# Design review: a minibinder against a bacterial four helix bundle protein

The starting design was a 63-residue minibinder with strands, a helix and connecting loops. It had no settled position on its target, a bacterial four helix bundle protein. All structures and outcomes here were computed rather than measured, so they remain plausible but untested predictions.

Target sequence: MPPYDITERTFEFAVQIVDLCVRRGERPGAPRRISDQLLKAGTSIGANVEEGQAGQSRADFISKNAIALKEARETAYWLRLLKRTLLVGSSEVETLLAEAEELKRILGAIVCRAKENA

Starting binder: MRRLRVLAVLKDNGRVYRYALPVEVPDDPDETDAELKERVAREYLESNGAIIEAEVIDEEDYD

This is the structural model for those sequences.
């Protein structure tokens, strides 16, 4: 069952991304390069969500969560690339991709509602 | 201006998520602290149907 708190959910996602990238980045070349990009984007989601929660203005909250949304989109891109290139054909990648897509929807809704509820 | 934090619960696609939004609202000398917080929470809830709960606290009380 996913956590109720968006900060906890994005942190758990980041843990899983780190775990995947450490294992996938051991081989030089494309695996390492893709893993570096995925690691950066995938862990940035939660970092920006936490910065937004810590912010003291509505504008800062919106800005940080919009950045988190952008990172979720990029994370999904890298996961789709892994899925399609035969570098990785695991249920773990498919599970993380599904979660990245969920995070896009959640963060999009949060940003949208924050902009409308002045 | 008062700095408050809205502790919101969002329902999206059958799932429920919690977040905390900072807001600034004008002081109204005719409102008590409780009345202000209740008004801010109500207005946040009424703005759309995806927000299913809202609780308001002072910004300094948010961890």
């Amino acid at each position: 069952m996913p956590p109720y708190d968006i900060t906890e959910r994005t942190f758990e996602f980041a843990v899983q991304i780190v775990d995947l990238c450490v294992r996938r980045g051991e081989r030089p070349g494309a695996p390492r390069r893709i893993s570096d990009q995925l690691l950066k984007a995938g862990t940035s989601i939660g970092a920006n969500v936490e910065e937004g929660q810590a912010g003291q203005s509505r504008a800062d909250f919106i800005s940080k969560n919009a950045i988190a949304l952008k990172e979720a989109r990029e994370t999904a891109y890298w996961l789709r690339l892994l899925k399609r290139t035969l570098l990785v054909g695991s249920s773990e990648v498919e599970t993380l991709l599904a979660e990245a897509e969920e995070l896009k929807r959640i963060l999009g809704a949060i940003v949208c509602r924050a902009k409308e509820n002045a | 201006m008062r700095r408050l934090r809205v502790l919101a619960v969002l329902k999206d696609n059958g799932r429920v998520y919690r977040y905390a939004l900072p807001v600034e609202v004008p002081d109204d000398p005719d409102e008590t602290d409780a009345e202000l917080k209740e008004r801010v929470a109500r207005e946040y809830l009424e703005s759309n149907g995806a927000i299913i709960e809202a609780e308001v606290i002072d910004e300094e009380d948010y961890d």

Every swap was made in the binder. Each trial was built on and compared with the current lead, the best design up to that point.

## Trial 1: R5→F

Against the starting design, R5→F computed as flat for binding. An aromatic ring replaced a positive charge on the first strand, but neither version docked reliably, and the swap was dropped.

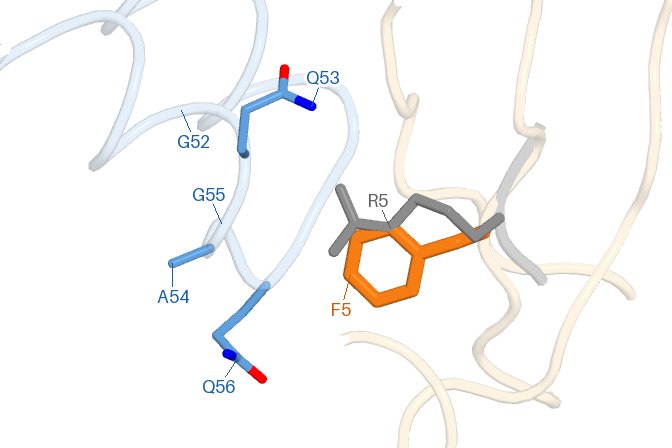
R5→F near target G52 through Q56, with the old side chain gray, the new one orange and target residues blue. In every panel, a dashed line is a polar contact in that particular model; the discussion ignores those that don't recur across predictions.

## Trial 2: R5→M/L10→I/Y44→L

Predicted binding after R5→M/L10→I/Y44→L was reduced. The first strand lost a charge and gained a beta-branched residue, while the helix lost an aromatic ring. With no dependable pose, no contact explained the loss, and no single swap could be blamed.

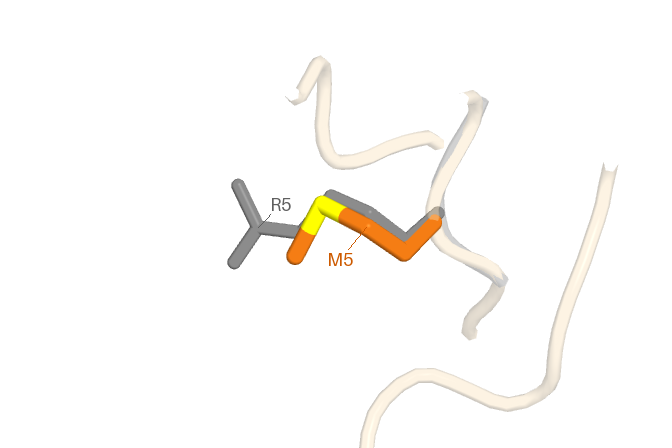
R5→M, with the old binder laid onto the new pose and no target residue near enough to draw.

## Trial 3: Y19→L

Following Y19→L, the binder was predicted to bind more weakly. Leucine kept this second-strand position hydrophobic but gave up the ring and hydroxyl. Placement stayed too uncertain to say whether either had touched the target.

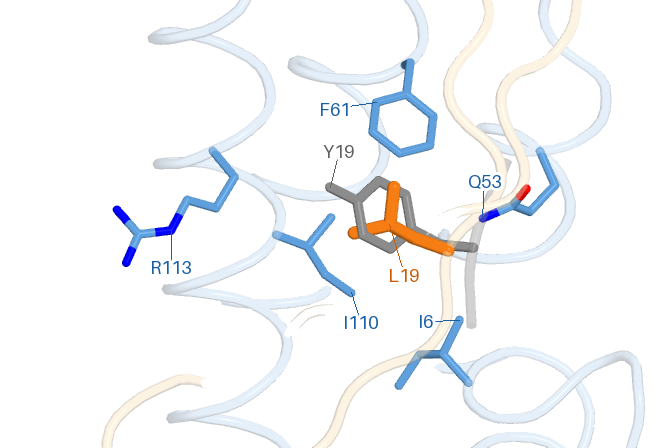
Y19→L with target I6, Q53, F61, I110 and R113.

## Trial 4: R5→D

Compared with the current lead, R5→D computed as negative for binding. Since phenylalanine had been tolerated here, aspartate's negative charge or poor fit to strands may have mattered more than losing arginine. There was no reliable pose to check this against.

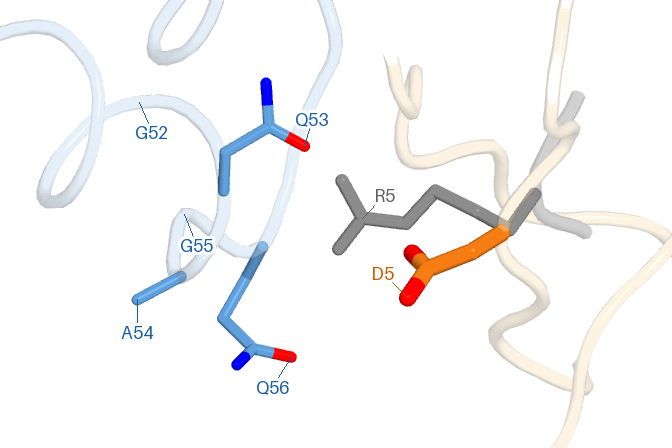
R5→D beside target G52 through Q56.

## Trial 5: N48→R/I51→V/E59→N

Modelled binding after N48→R/I51→V/E59→N was essentially unchanged. These loop swaps made the binder more positive and trimmed a hydrophobic side chain without settling it on the target. None was kept.

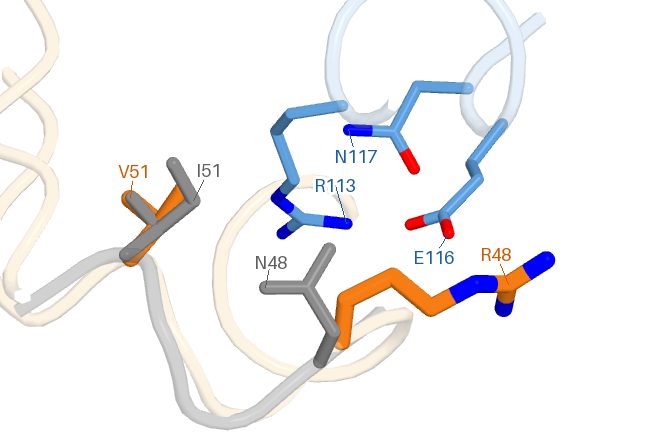
N48→R/I51→V with target R113, E116 and N117.

## Trial 6: R15→E

With R15→E, the binder was expected to bind about as strongly as before. This second-strand charge reversal was not kept. Because neither version had a defined interface, it said little about what a docked binder would need there.

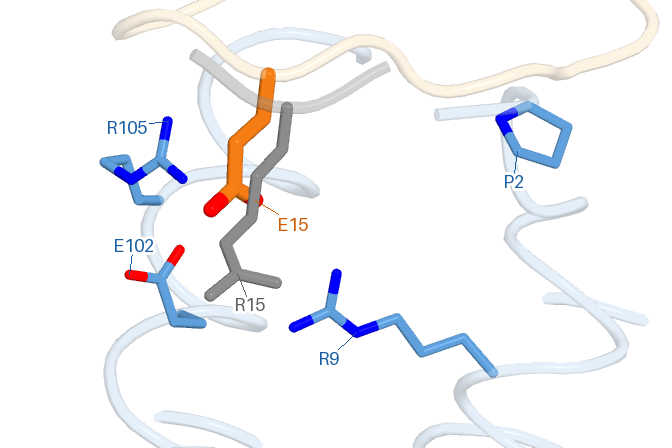
R15→E with target P2, R9, E102 and R105.

## Trial 7: S47→N

The computed effect of S47→N on binding was neutral. A small hydroxyl on the helix became a larger polar amide, docking stayed unresolved, and serine was retained.

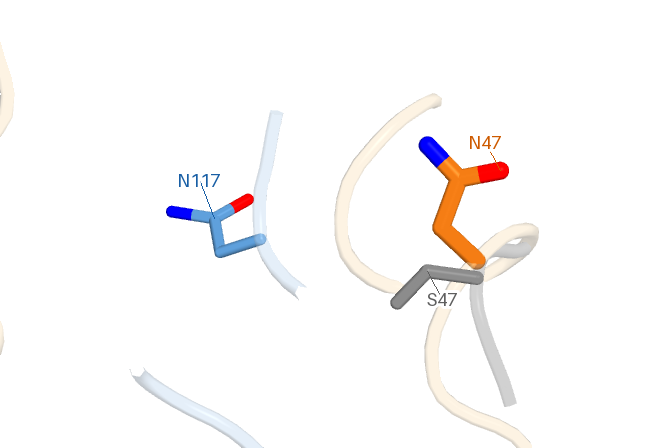
S47→N near target N117.

## Trial 8: Y19→R

Binding after Y19→R was predicted to fall. Both leucine and arginine had now fared worse than tyrosine, suggesting that this strand position suited an aromatic ring, although no trustworthy contacts backed that inference.

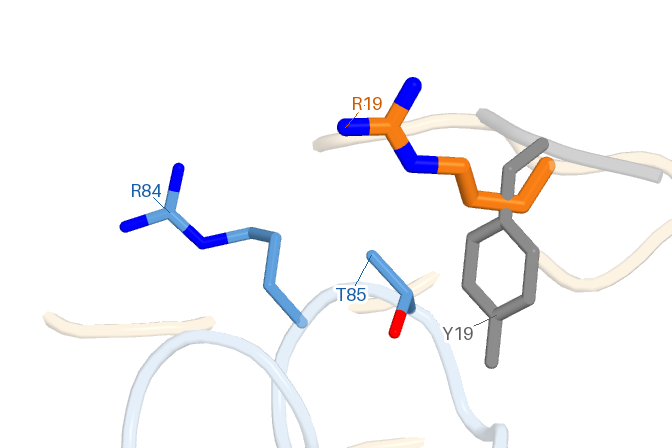
Y19→R with target R84 and T85, the old binder laid onto the new pose.

## Trial 9: Y19→L/L21→V/P22→V

Following Y19→L/L21→V/P22→V, the binder was modelled as binding more weakly. These second-strand swaps left it without a clear pose. Y19→L had been unfavorable alone and may have contributed, but the effects of the two valines could not be separated.

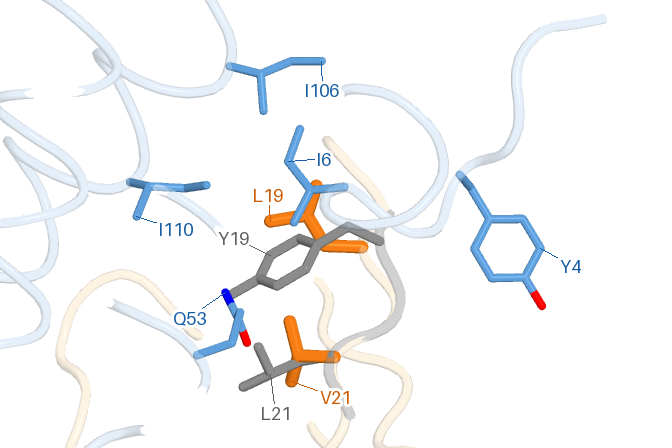
Y19→L/L21→V with target Y4, I6, Q53, I106 and I110, the old binder laid onto the new pose.

## Trial 10: A20→P

Against the current lead, still the starting design, A20→P computed as unfavorable for binding. Proline removes a backbone NH and restricts the chain, so it may have distorted the second strand. Neither version docked clearly enough to show a lost contact.

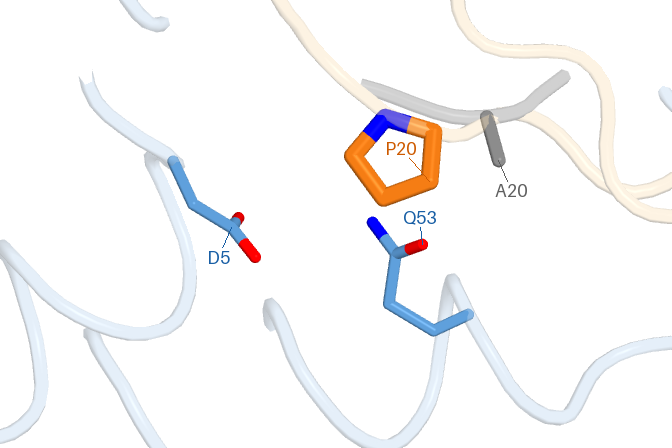
A20→P with target D5 and Q53.

## Trial 11: L21→M

Predicted binding after L21→M was greatly improved. For the first time the binder took a well-defined pose, with M21 on its second strand nestled against target R58, F61 and A114.

Methionine is longer and more flexible than branched leucine. It plausibly reached further into the patch formed by the phenylalanine ring, the alanine methyl and the arginine's hydrocarbon stem, though leucine offered no reliable contacts for comparison. This design became the current lead.

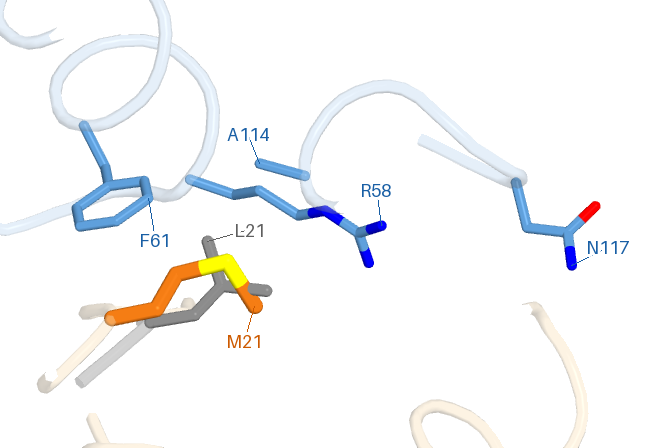
L21→M with target R58, F61, A114 and N117.

## Trial 12: V16→L/V40→I/N48→F

Following V16→L/V40→I/N48→F, the binder was predicted to bind more strongly. On the second strand, L16 kept valine's packing against target P3 and its backbone hydrogen bond with target Y4. Binder position 40, on the helix, made no consistent target contact in either form.

In the binder's loop, N48 had rested on target R113 and hydrogen-bonded to target E116. F48 gave up that bond and lay across target A109, C112 and R113, whose small side chains and arginine stem suit a flat ring.

Elsewhere, binder L10 shifted from target I110 and R113 to I106. Binder D12 came against target R105 and near the like-charged E102, while binder R3 lost its hydrogen bond to target Q56. The broader loop packing may have helped, but no swap was tested alone. All three were carried forward.

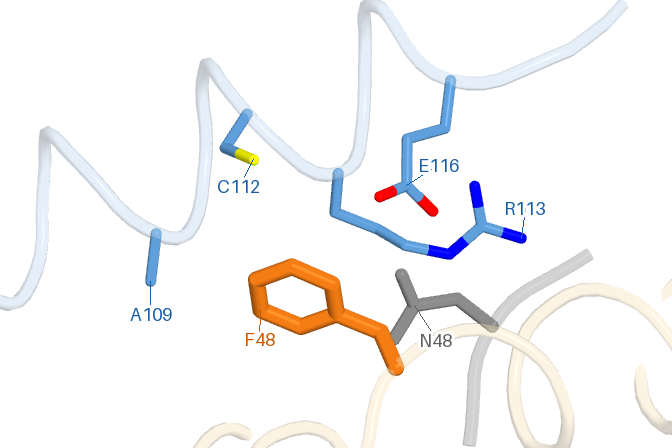
N48→F with target A109, C112, R113 and E116.

## Trial 13: R15→L

Relative to the current lead, R15→L computed as strongly negative for binding. On the second strand, R15 had formed a salt bridge with target E102, despite lying near the positive target R9. With leucine, the binder no longer held a definite pose.

The salt bridge therefore appeared to be an anchor. The neutral result of R15→E in trial 6 fitted this reading, since that binder had no settled interface to lose.

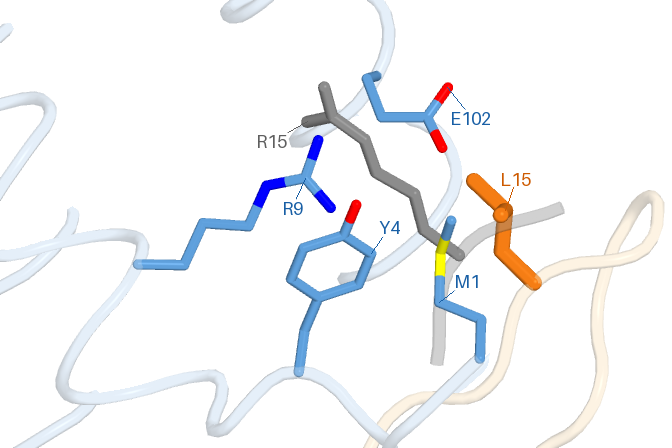
R15→L with target M1, Y4, R9 and E102.

## Trial 14: R3→T

Modelled binding after R3→T was reduced. On the first strand, R3 had only grazed target Q56, whereas threonine packed against it and hydrogen-bonded to its backbone. Binder R5 gained packing and a hydrogen bond at target A54, and binder A20 met target Q53.

However, binder L10 left target I106, and binder D12 moved away from target R105 and E102. A closer fit at one end of the interface may have cost more useful packing at the other. The swap was dropped.

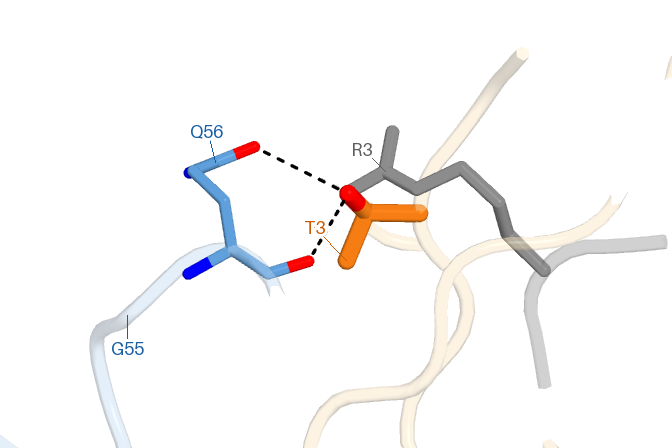
R3→T with target G55 and Q56.

## Trial 15: E43→R

With E43→R, the binder was expected to bind far more weakly. This helix position hydrogen-bonded to target R113 through its backbone both before and after, and binder Y44 gained contact with target N117, so the contacts did not explain the drop. One possibility was that turning a negative charge positive was costly near target R113. Glutamate stayed.

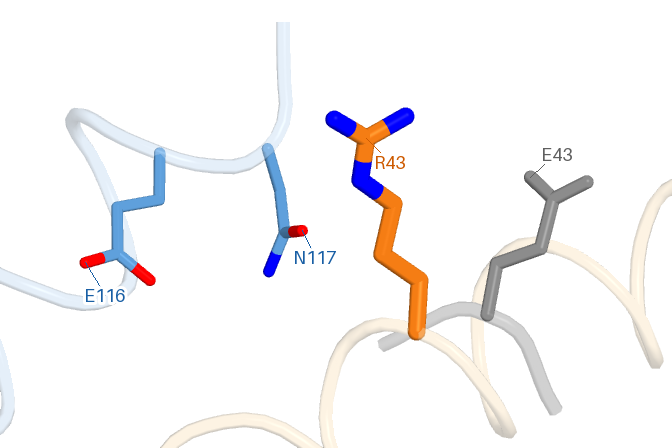
E43→R with target E116 and N117.

## Trial 16: V23→Q

Against the current lead, V23→Q computed as positive for binding. Valine on the second strand had only brushed target R58, while glutamine hydrogen-bonded to it. The longer side chain ends in an amide oxygen, a good acceptor for arginine, and probably secured a target residue that binder M21 already leaned on. The swap was carried forward.

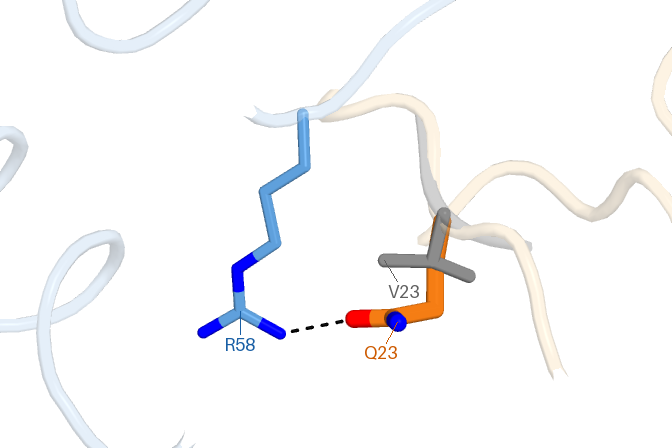
V23→Q with target R58.

## Trial 17: G49→P

Predicted binding after G49→P was about the same. Neither residue made lasting contact with the target, and the loop seemed to tolerate a stiffer backbone without benefiting from it. The current lead kept glycine.

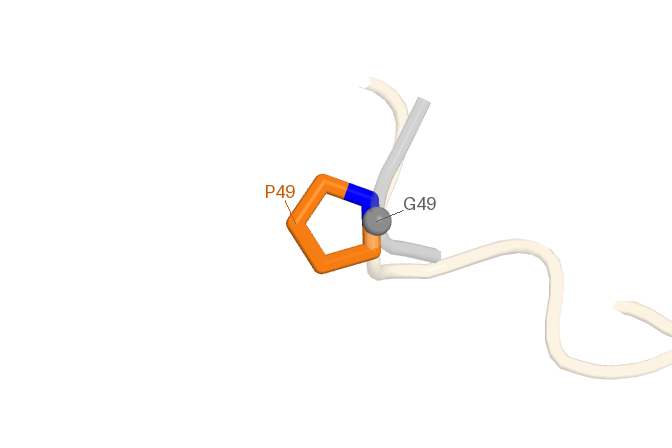
G49→P, with no target residue close enough to show.

## Trial 18: R3→T/N13→R/R15→L

Following R3→T/N13→R/R15→L, the binder was predicted to bind much more weakly. Binder T3 traded arginine's hydrogen bond to target Q56 for packing and a bond to that residue's backbone. In the binder's loop, N13 had scarcely reached target R105; R13 lay against it, like charges together, and formed a salt bridge with target E102. Binder L15 lost arginine's bridge to E102 and rested on target Y4.

Binder P22, E24 and Y44 gained contact with target G55, S57 and N117, respectively. Binder L10 and D12 lost their packing on target I106, and D12 also on target R105. A bridge from the loop apparently could not make up for the other changes, which included two swaps already unfavorable alone. None was kept.

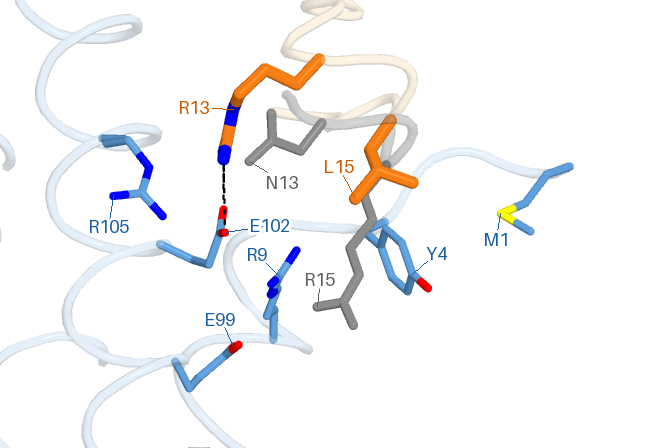
N13→R/R15→L with target M1, Y4, R9, E99, E102 and R105.

## Trial 19: R3→T/D12→Y/R15→L

Compared with the current lead, R3→T/D12→Y/R15→L computed as strongly negative for binding. Binder T3 again bonded to the backbone of target Q56. On the first strand, Y12 still lay against target R105 and removed the like-charge approach to target E102, but lost aspartate's salt bridge to R105 and packing on target I106. Binder L15 lost the E102 bridge and found no steady partner.

Binder P22, E24 and Y44 made the same gains as in trial 18. Binder L10 left target I106, and the backbones of binder E43 and Y44 lost their bonds to target R113. Losing both salt bridges probably hurt, but R15→L alone had caused a large drop, so the share due to D12→Y was unclear. The set was discarded.

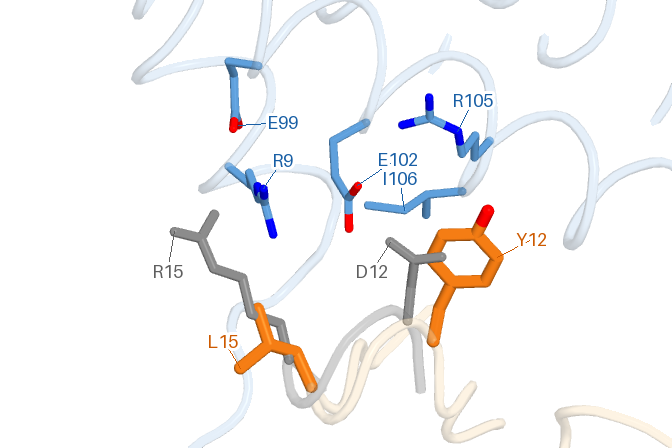
D12→Y/R15→L with target R9, E99, E102, R105 and I106.

## The final design

The best design came from trial 16 and carried V16→L/L21→M/V23→Q/V40→I/N48→F. It was predicted to bind far better than the starting design, through a well-defined interface.

Final binder: MRRLRVLAVLKDNGRLYRYAMPQEVPDDPDETDAELKERIAREYLESFGAIIEAEVIDEEDYD

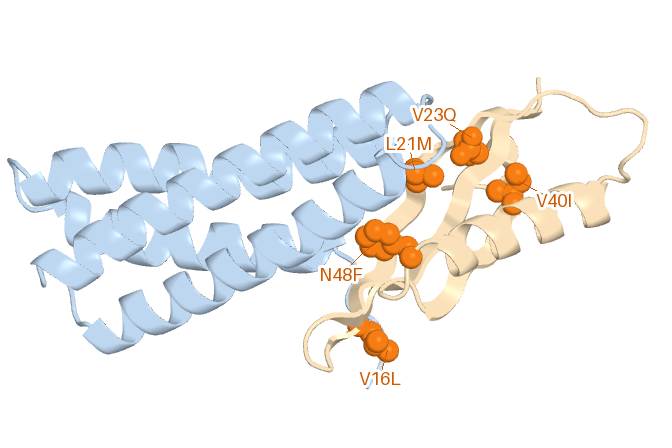
The whole final complex, with the target pale blue, the binder pale orange and side chains that differ from the start as orange spheres.

## What this target wants from a binder

The predictions favored an interface carried by the binder's second strand. The backbones of binder L16 and R18 paired with the target's Y4 to I6 stretch. Binder Y17 packed against target Y4, R9 and I106, and binder Y19 against target I6, F61 and I110. The clearest single gains came from a long, flexible hydrophobe at binder position 21, facing target R58, F61 and A114, and a hydrogen-bond acceptor at 23, facing R58.

At one end, the predictions favored arginine at binder position 15 for target E102, accompanied by binder D12 on target R105 and binder L10 on target I106. Around target R113, they favored the backbone bonds of binder E43 and Y44, with glutamate preferred over arginine at 43. An aromatic ring at binder position 48 covered target A109 and C112, though its benefit was never isolated.

The predictions argued against leucine at binder position 15, arginine at 43 and threonine at 3. On weaker structural evidence, they also disfavored aspartate at 5, proline at 20, and leucine or arginine at 19. New contacts alone did not ensure better predicted binding: designs that gained them near target Q56 while losing binder L10's packing on target I106 all fared worse.